Student: The target is a glutaredoxin family protein from Aerococcus urinae: MRKERWSMKKVIVYSKLSCPACLSVKSYIEGKGFEYIERDITVYEEEFLSLGYRSVPVIVIDGHEPIVGFNPIALEQALEGLENE

The starting design is a 94-residue minibinder: SRNYMRLMAEIAKLVYEKYVKDMSDDELVDFFFEPAADFLKDPKVLREAKRAAKTGNFGFGGNVGVDVDEDDDSDSEKVARAIAIALVRYLRNQ

Predicted structure:
Amino acid sequence: MRKERWSMKKVIVYSKLSCPACLSVKSYIEGKGFEYIERDITVYEEEFLSLGYRSVPVIVIDGHEPIVGFNPIALEQALEGLENE
Amino acid sequence: SRNYMRLMAEIAKLVYEKYVKDMSDDELVDFFFEPAADFLKDPKVLREAKRAAKTGNFGFGGNVGVDVDEDDDSDSEKVARAIAIALVRYLRNQ
């Protein structure tokens, strides 16, 4: 696990089943060699909605603004920030 | 200096190989439409994609041409569908 030394920096992906954009985001993060915590919004619905989001995926990276939807440009920038810390 | 269409194709290959290789072509087009439409919400990506769609060459080997008007912002769904079709052609032909 190449990135396990990031225990204080987390990547959280809010997702659901049958979600093409969610799978695309997860595949990108995994392909870059990062681990993430997945939160299925059917389990975390109240928490997710209380944050003001209405659609998946939402990617929360410590120290960065949440990323909404499939945006690999924003993901790349945020993940590079973790790598350089 | 980033080519957005090639970036999308790289990610699509990862998803295809890992999760969706056994889908039909029609299911794959529907599948890739969603992340393509999301990505096109960025104006720079949409502009590059519209240019590629007019020539029919997205730069990753699947070719699909569509009529788009560079001044018509409502074309994003048409462009996203063209990208999805082009991605499926690319993935199936390697």
């Amino acid at each position: 696990m190449r990135k396990e030394r990031w225990s204080m920096k987390k990547v959280i992906v809010y997702s659901k089943l049958s979600c093409p954009a969610c799978l695309s985001v997860k595949s990108y993060i995994e392909g870059k060699g990062f681990e993430y915590i997945e939160r299925d919004i059917t389990v975390y619905e109240e928490e997710f909605l209380s944050l003001g989001y209405r659609s998946v995926p939402v990617i929360v990276i410590d120290g960065h603004e949440p990323i909404v939807g499939f945006n690999p440009i924003a993901l790349e920038q945020a993940l590079e920030g973790l790598e350089n810390e | 200096s980033r080519n957005y269409m090639r970036l999308m194709a790289e990610i699509a290959k990862l998803v295809y190989e890992k999760y969706v290789k056994d889908m039909s072509d029609d299911e794959l087009v529907d599948f890739f439409f969603e992340p393509a439409a999301d990505f096109l919400k960025d104006p720079k990506v949409l502009r590059e994609a519209k240019r590629a769609a007019k020539t029919g060459n997205f730069g990753f080997g699947g070719n699909v041409g569509v009529d788009v008007d560079e001044d018509d912002d409502s074309d994003s769904e048409k462009v996203a569908r063209a990208i999805a079709i082009a991605l499926v052609r690319y993935l199936r032909n390697q």

Where do they meet?

Tutor: Every structure and outcome here is computed, not measured. Two binder helices cover a largely nonpolar target patch that includes Pro20, Leu23, Tyr28, Phe70, Pro72 and Ile73. Helix 1 contributes Tyr4, Leu7, Ile11, Val15, Lys18 and Tyr19, while helix 2 contributes Phe31, Glu34, Pro35, Asp38 and Phe39. Each variant is compared with the parent sequence, the best design so far.

Student: What does F39L do in helix 2?

Tutor: Predicted affinity is about the same, so the parent sequence stays. Phe39 touches target Phe70, Pro72 and Ile73, whereas leucine reaches only Pro72. Binder Pro35 also loses target Pro20. New helix 1 contacts, including a salt bridge from binder Glu10 to target Lys32, may compensate.

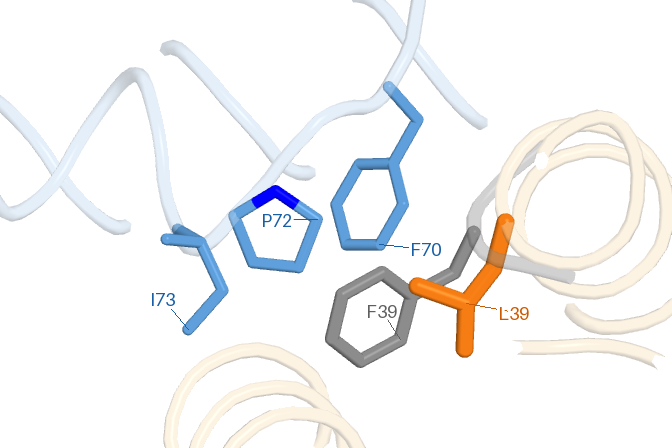
F39L is shown with the old side chain in gray, the new one in orange, and target Phe70, Pro72 and Ile73 in blue. These views use one predicted model apiece and draw its polar contacts as dashes; only those that persist from model to model count as bonds in the text.

Student: And L7A, in helix 1?

Tutor: It is expected to hurt badly. Both leucine and alanine touch target Pro72, so the contacts alone don't explain this. Alanine's single methyl group may leave a space poorly filled.

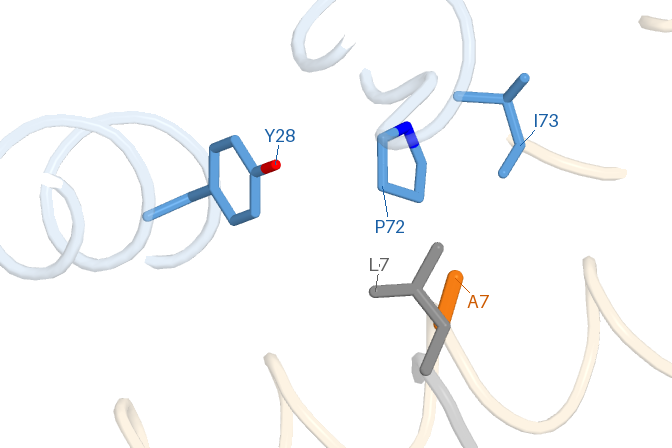
L7A is shown with target Tyr28, Pro72 and Ile73.

Student: What about F39E?

Tutor: Predicted affinity is much lower. The variant has no reliable modelled placement, so its contacts are unknown. A charged carboxylate is probably a poor substitute for a ring lying against target Phe70, Pro72 and Ile73, where nonpolar leucine is tolerated.

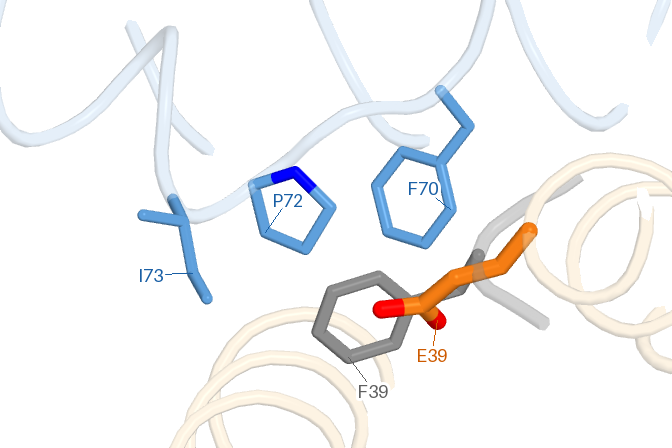
F39E appears beside target Phe70, Pro72 and Ile73.

Student: How does P35Y fare in helix 2?

Tutor: This change is expected to hurt. Proline rests against target Pro20 and Phe70; tyrosine keeps Phe70 but trades Pro20 for Ser24. Binder Leu7 and Ile11 both lose target Pro72, and Ile11 loses target Ser24, suggesting that the bulky ring displaces helix 1.

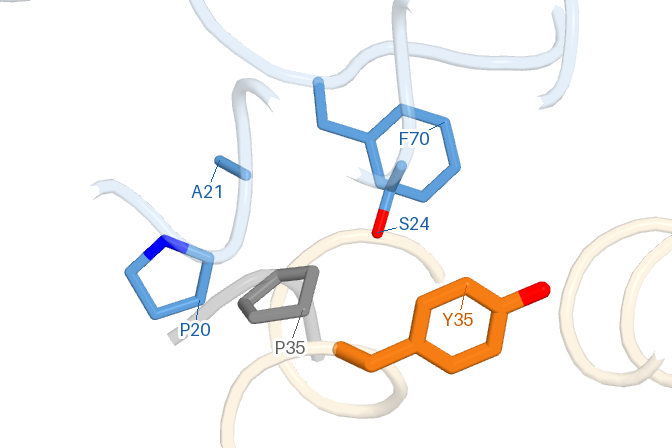
P35Y is shown with target Pro20, Ala21, Ser24 and Phe70.

Student: What happens with F31M, in the same helix?

Tutor: Predicted affinity falls sharply. Phe31 covers target Pro20 and Leu23, but with methionine the complex is too uncertain to read. Both residues are nonpolar, so the ring's flat, rigid shape may be what matters.

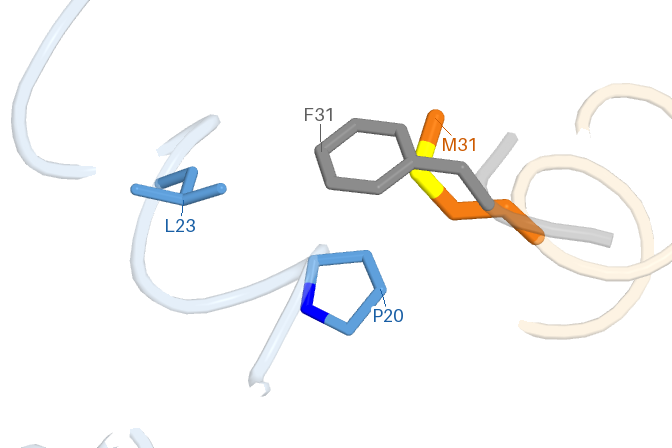
F31M appears beside target Pro20 and Leu23.

Student: And V15P, in helix 1?

Tutor: It is expected to hurt greatly. Valine touches target Leu23 and Ser24, while proline touches Ser27 instead, and binder Ile11 loses target Ser24. Proline lacks the backbone hydrogen used in helical hydrogen bonds, so it may distort this stretch.

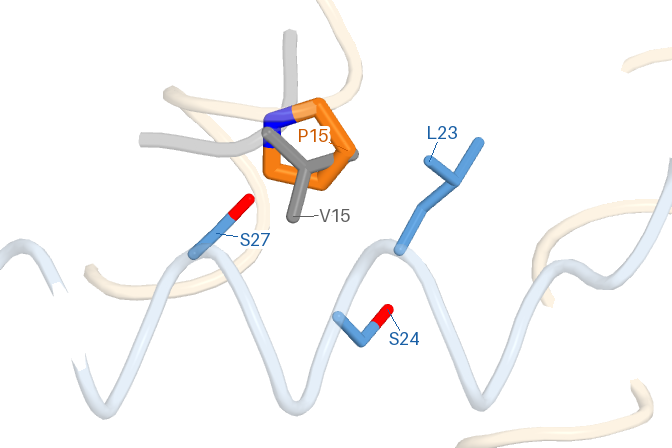
V15P is shown with target Leu23, Ser24 and Ser27.

Student: What does D38V do in helix 2?

Tutor: Predicted affinity is essentially unchanged. Aspartate touches target Gly69 and Phe70 and hydrogen-bonds to the Phe70 backbone; valine keeps only the Phe70 packing. Binder Glu34 also loses its hydrogen bond to target Ala21. Possibly offsetting this, binder Glu10 pairs with target Lys32, and binder Leu14 meets target Tyr28.

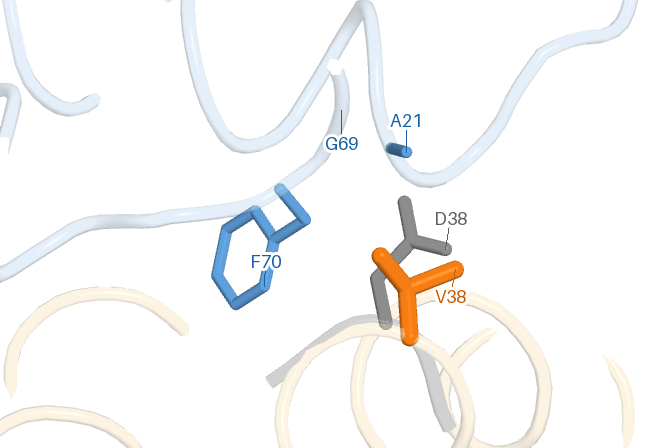
D38V appears with target Ala21, Gly69 and Phe70.

Student: What about D42Q, in a loop?

Tutor: Predicted affinity is higher, and this variant becomes the parent sequence. Aspartate only grazes target Ile73, whereas glutamine hydrogen-bonds to target Asn71. Its extra length and neutral amide, which can donate or accept hydrogen bonds, probably suit that partner.

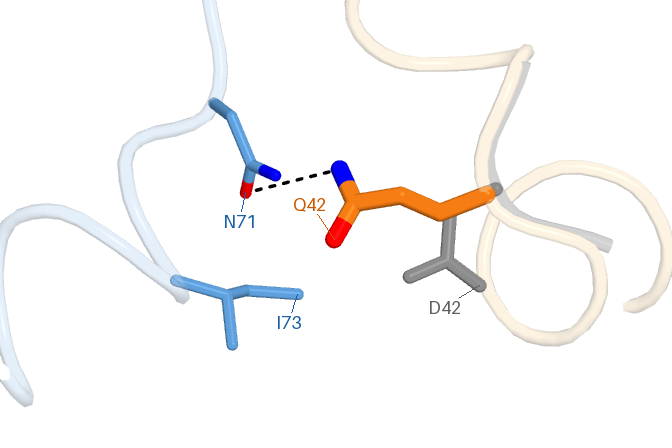
D42Q is shown with target Asn71 and Ile73.

Student: How does V15T compare with that parent sequence?

Tutor: It is expected to help, and is carried forward alongside D42Q. Threonine keeps valine's contact with target Leu23, gives up Ser24 and hydrogen-bonds to Ser27. Binder Tyr19 also gains a hydrogen bond to target Glu30. A valine-like shape bearing a hydroxyl seems to fit this boundary between nonpolar and polar surface.

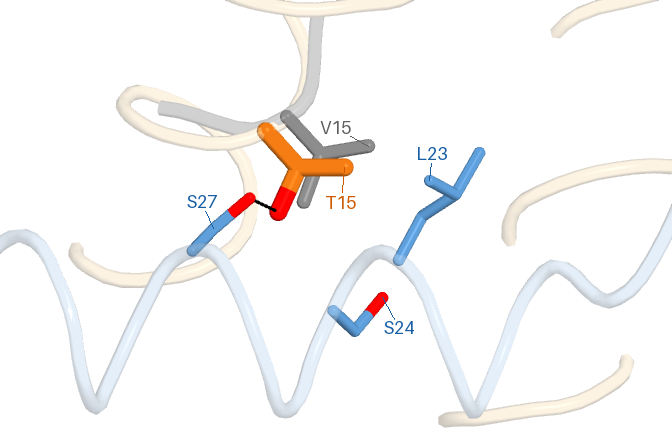
V15T appears beside target Leu23, Ser24 and Ser27.

Student: And S76K, in helix 4?

Tutor: Predicted affinity stays level, so the change is not kept. Neither serine nor lysine makes a lasting contact with the target, so the added charge apparently finds no partner there.

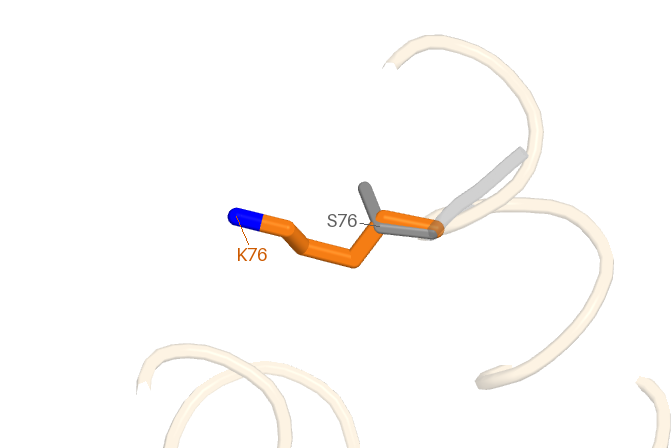
S76K is shown with no target residue near enough to draw.

Student: What does M23K do in its loop?

Tutor: It is expected to make little difference. This binder position has no consistent target contact with either side chain, which probably explains the tolerance.

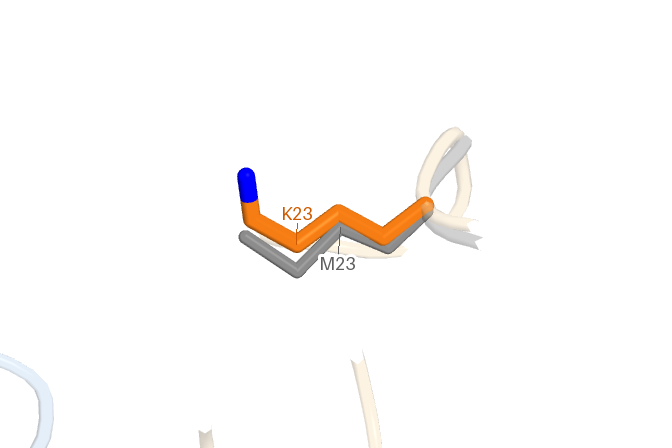
M23K is shown without target residues, as none lies close enough.

Student: What about I11L, in helix 1?

Tutor: Predicted affinity is far lower. Isoleucine sits among target Ser24, Tyr28, Phe70 and Pro72. Leucine keeps all but Ser24, and binder Phe39 loses target Phe70. The two side chains are the same size but branch at different carbons, so this spot seems to demand a particular shape.

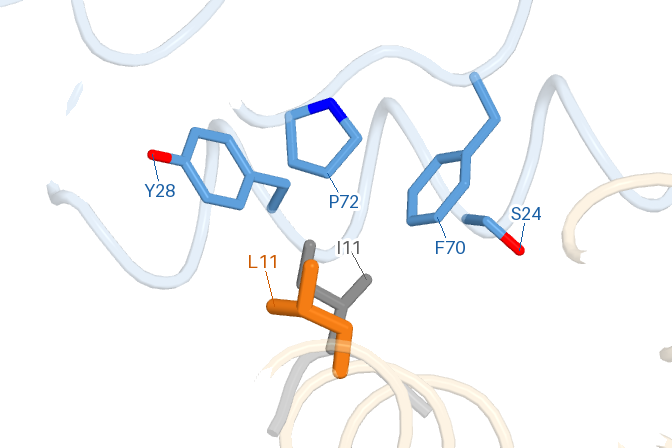
I11L appears among target Ser24, Tyr28, Phe70 and Pro72.

Student: And E17D, further along that helix?

Tutor: Predicted affinity hardly moves. The change shortens the side chain while keeping its charge, and neither version engages the target steadily.

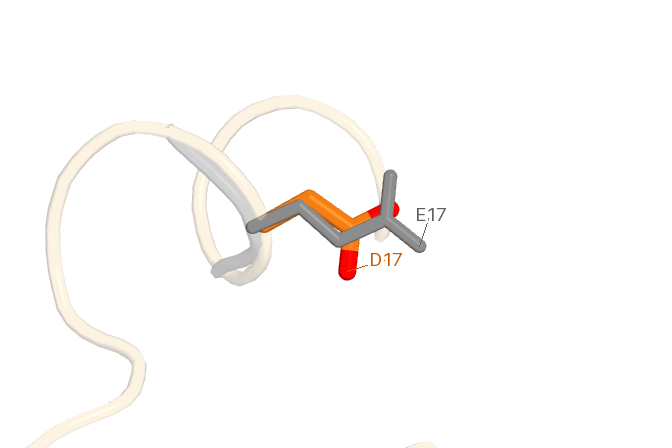
E17D is shown with no target residue in drawing range.

Student: How does D38E fare?

Tutor: It is expected neither to help nor to hurt. Glutamate touches target Gly69 and Phe70 but lacks aspartate's hydrogen bond to the Phe70 backbone. Binder Lys18 gains packing against target Glu30, while binder Pro35 loses target Pro20. Together with D38V, this suggests that the hydrogen bond is dispensable.

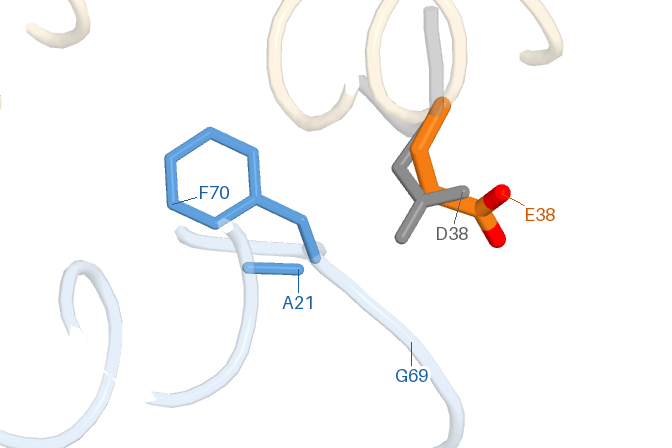
D38E appears with target Ala21, Gly69 and Phe70.

Student: What happens with P35R?

Tutor: Predicted affinity is much lower. Arginine keeps proline's contacts with target Pro20 and Phe70 and adds Ala21, and helix 1 gains contacts too. However, binder Glu34 loses target Pro20, while binder Asp38 loses its hydrogen bond to target Phe70 and binder Phe39 its packing there. As with tyrosine, a large residue here seems to unsettle its neighbours.

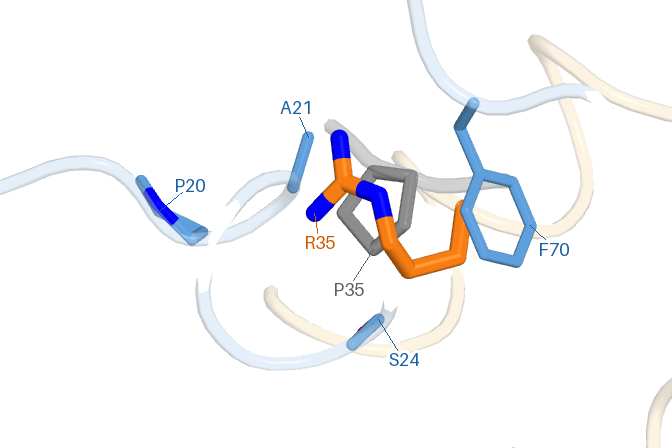
P35R is shown with target Pro20, Ala21, Ser24 and Phe70.

Student: And L7Y?

Tutor: It is expected to hurt. Tyrosine keeps leucine's contact with target Pro72, adds Ile73 and hydrogen-bonds to target Glu76, so the contacts don't account for the loss. Since alanine also fares poorly, a medium-sized nonpolar side chain may fit best.

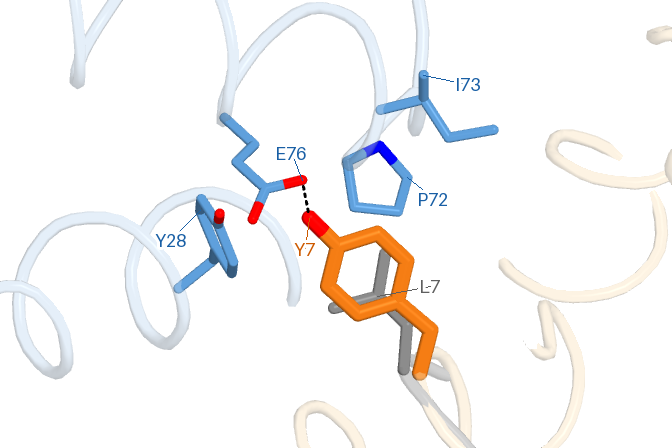
L7Y appears beside target Tyr28, Pro72, Ile73 and Glu76.

Student: Which design comes out best overall?

Tutor: The one carrying D42Q and V15T, with higher predicted affinity than the start: SRNYMRLMAEIAKLTYEKYVKDMSDDELVDFFFEPAADFLKQPKVLREAKRAAKTGNFGFGGNVGVDVDEDDDSDSEKVARAIAIALVRYLRNQ

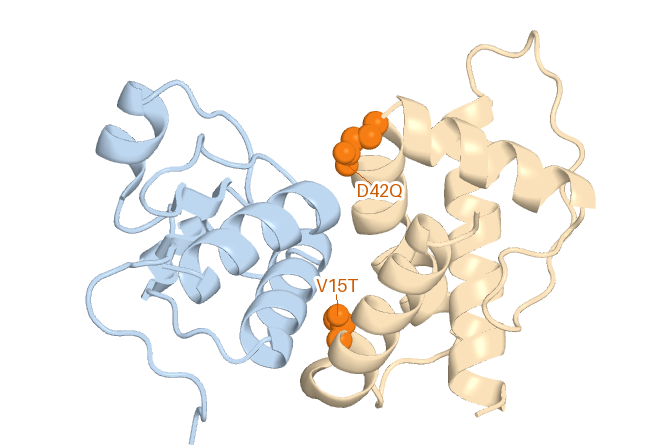
The final complex is shown with the target in pale blue, the binder in pale orange, and the V15T and D42Q side chains as orange spheres.

Student: So what does this target want from a binder?

Tutor: The predictions favor a closely fitted nonpolar centre: binder Leu7 against target Pro72, Ile11 among target Tyr28, Phe70 and Pro72, aromatic Phe31 over target Pro20 and Leu23, and compact Pro35 beside target Phe70. Binder position 39 accepts phenylalanine or leucine.

Around that centre, they favor neutral hydrogen-bonding side chains, with binder Thr15 meeting target Ser27 and binder Gln42 meeting target Asn71. Binder Lys18 and Tyr19 engage target Glu30, though no variant tests them. Binder position 38 tolerates valine or glutamate, and the changes at 17, 23 and 76 matter little.

The predictions argue against shrinking or enlarging binder Leu7, shifting the branch at 11, putting proline at 15, removing the ring at 31, adding bulk at 35 or placing a negative charge at 39.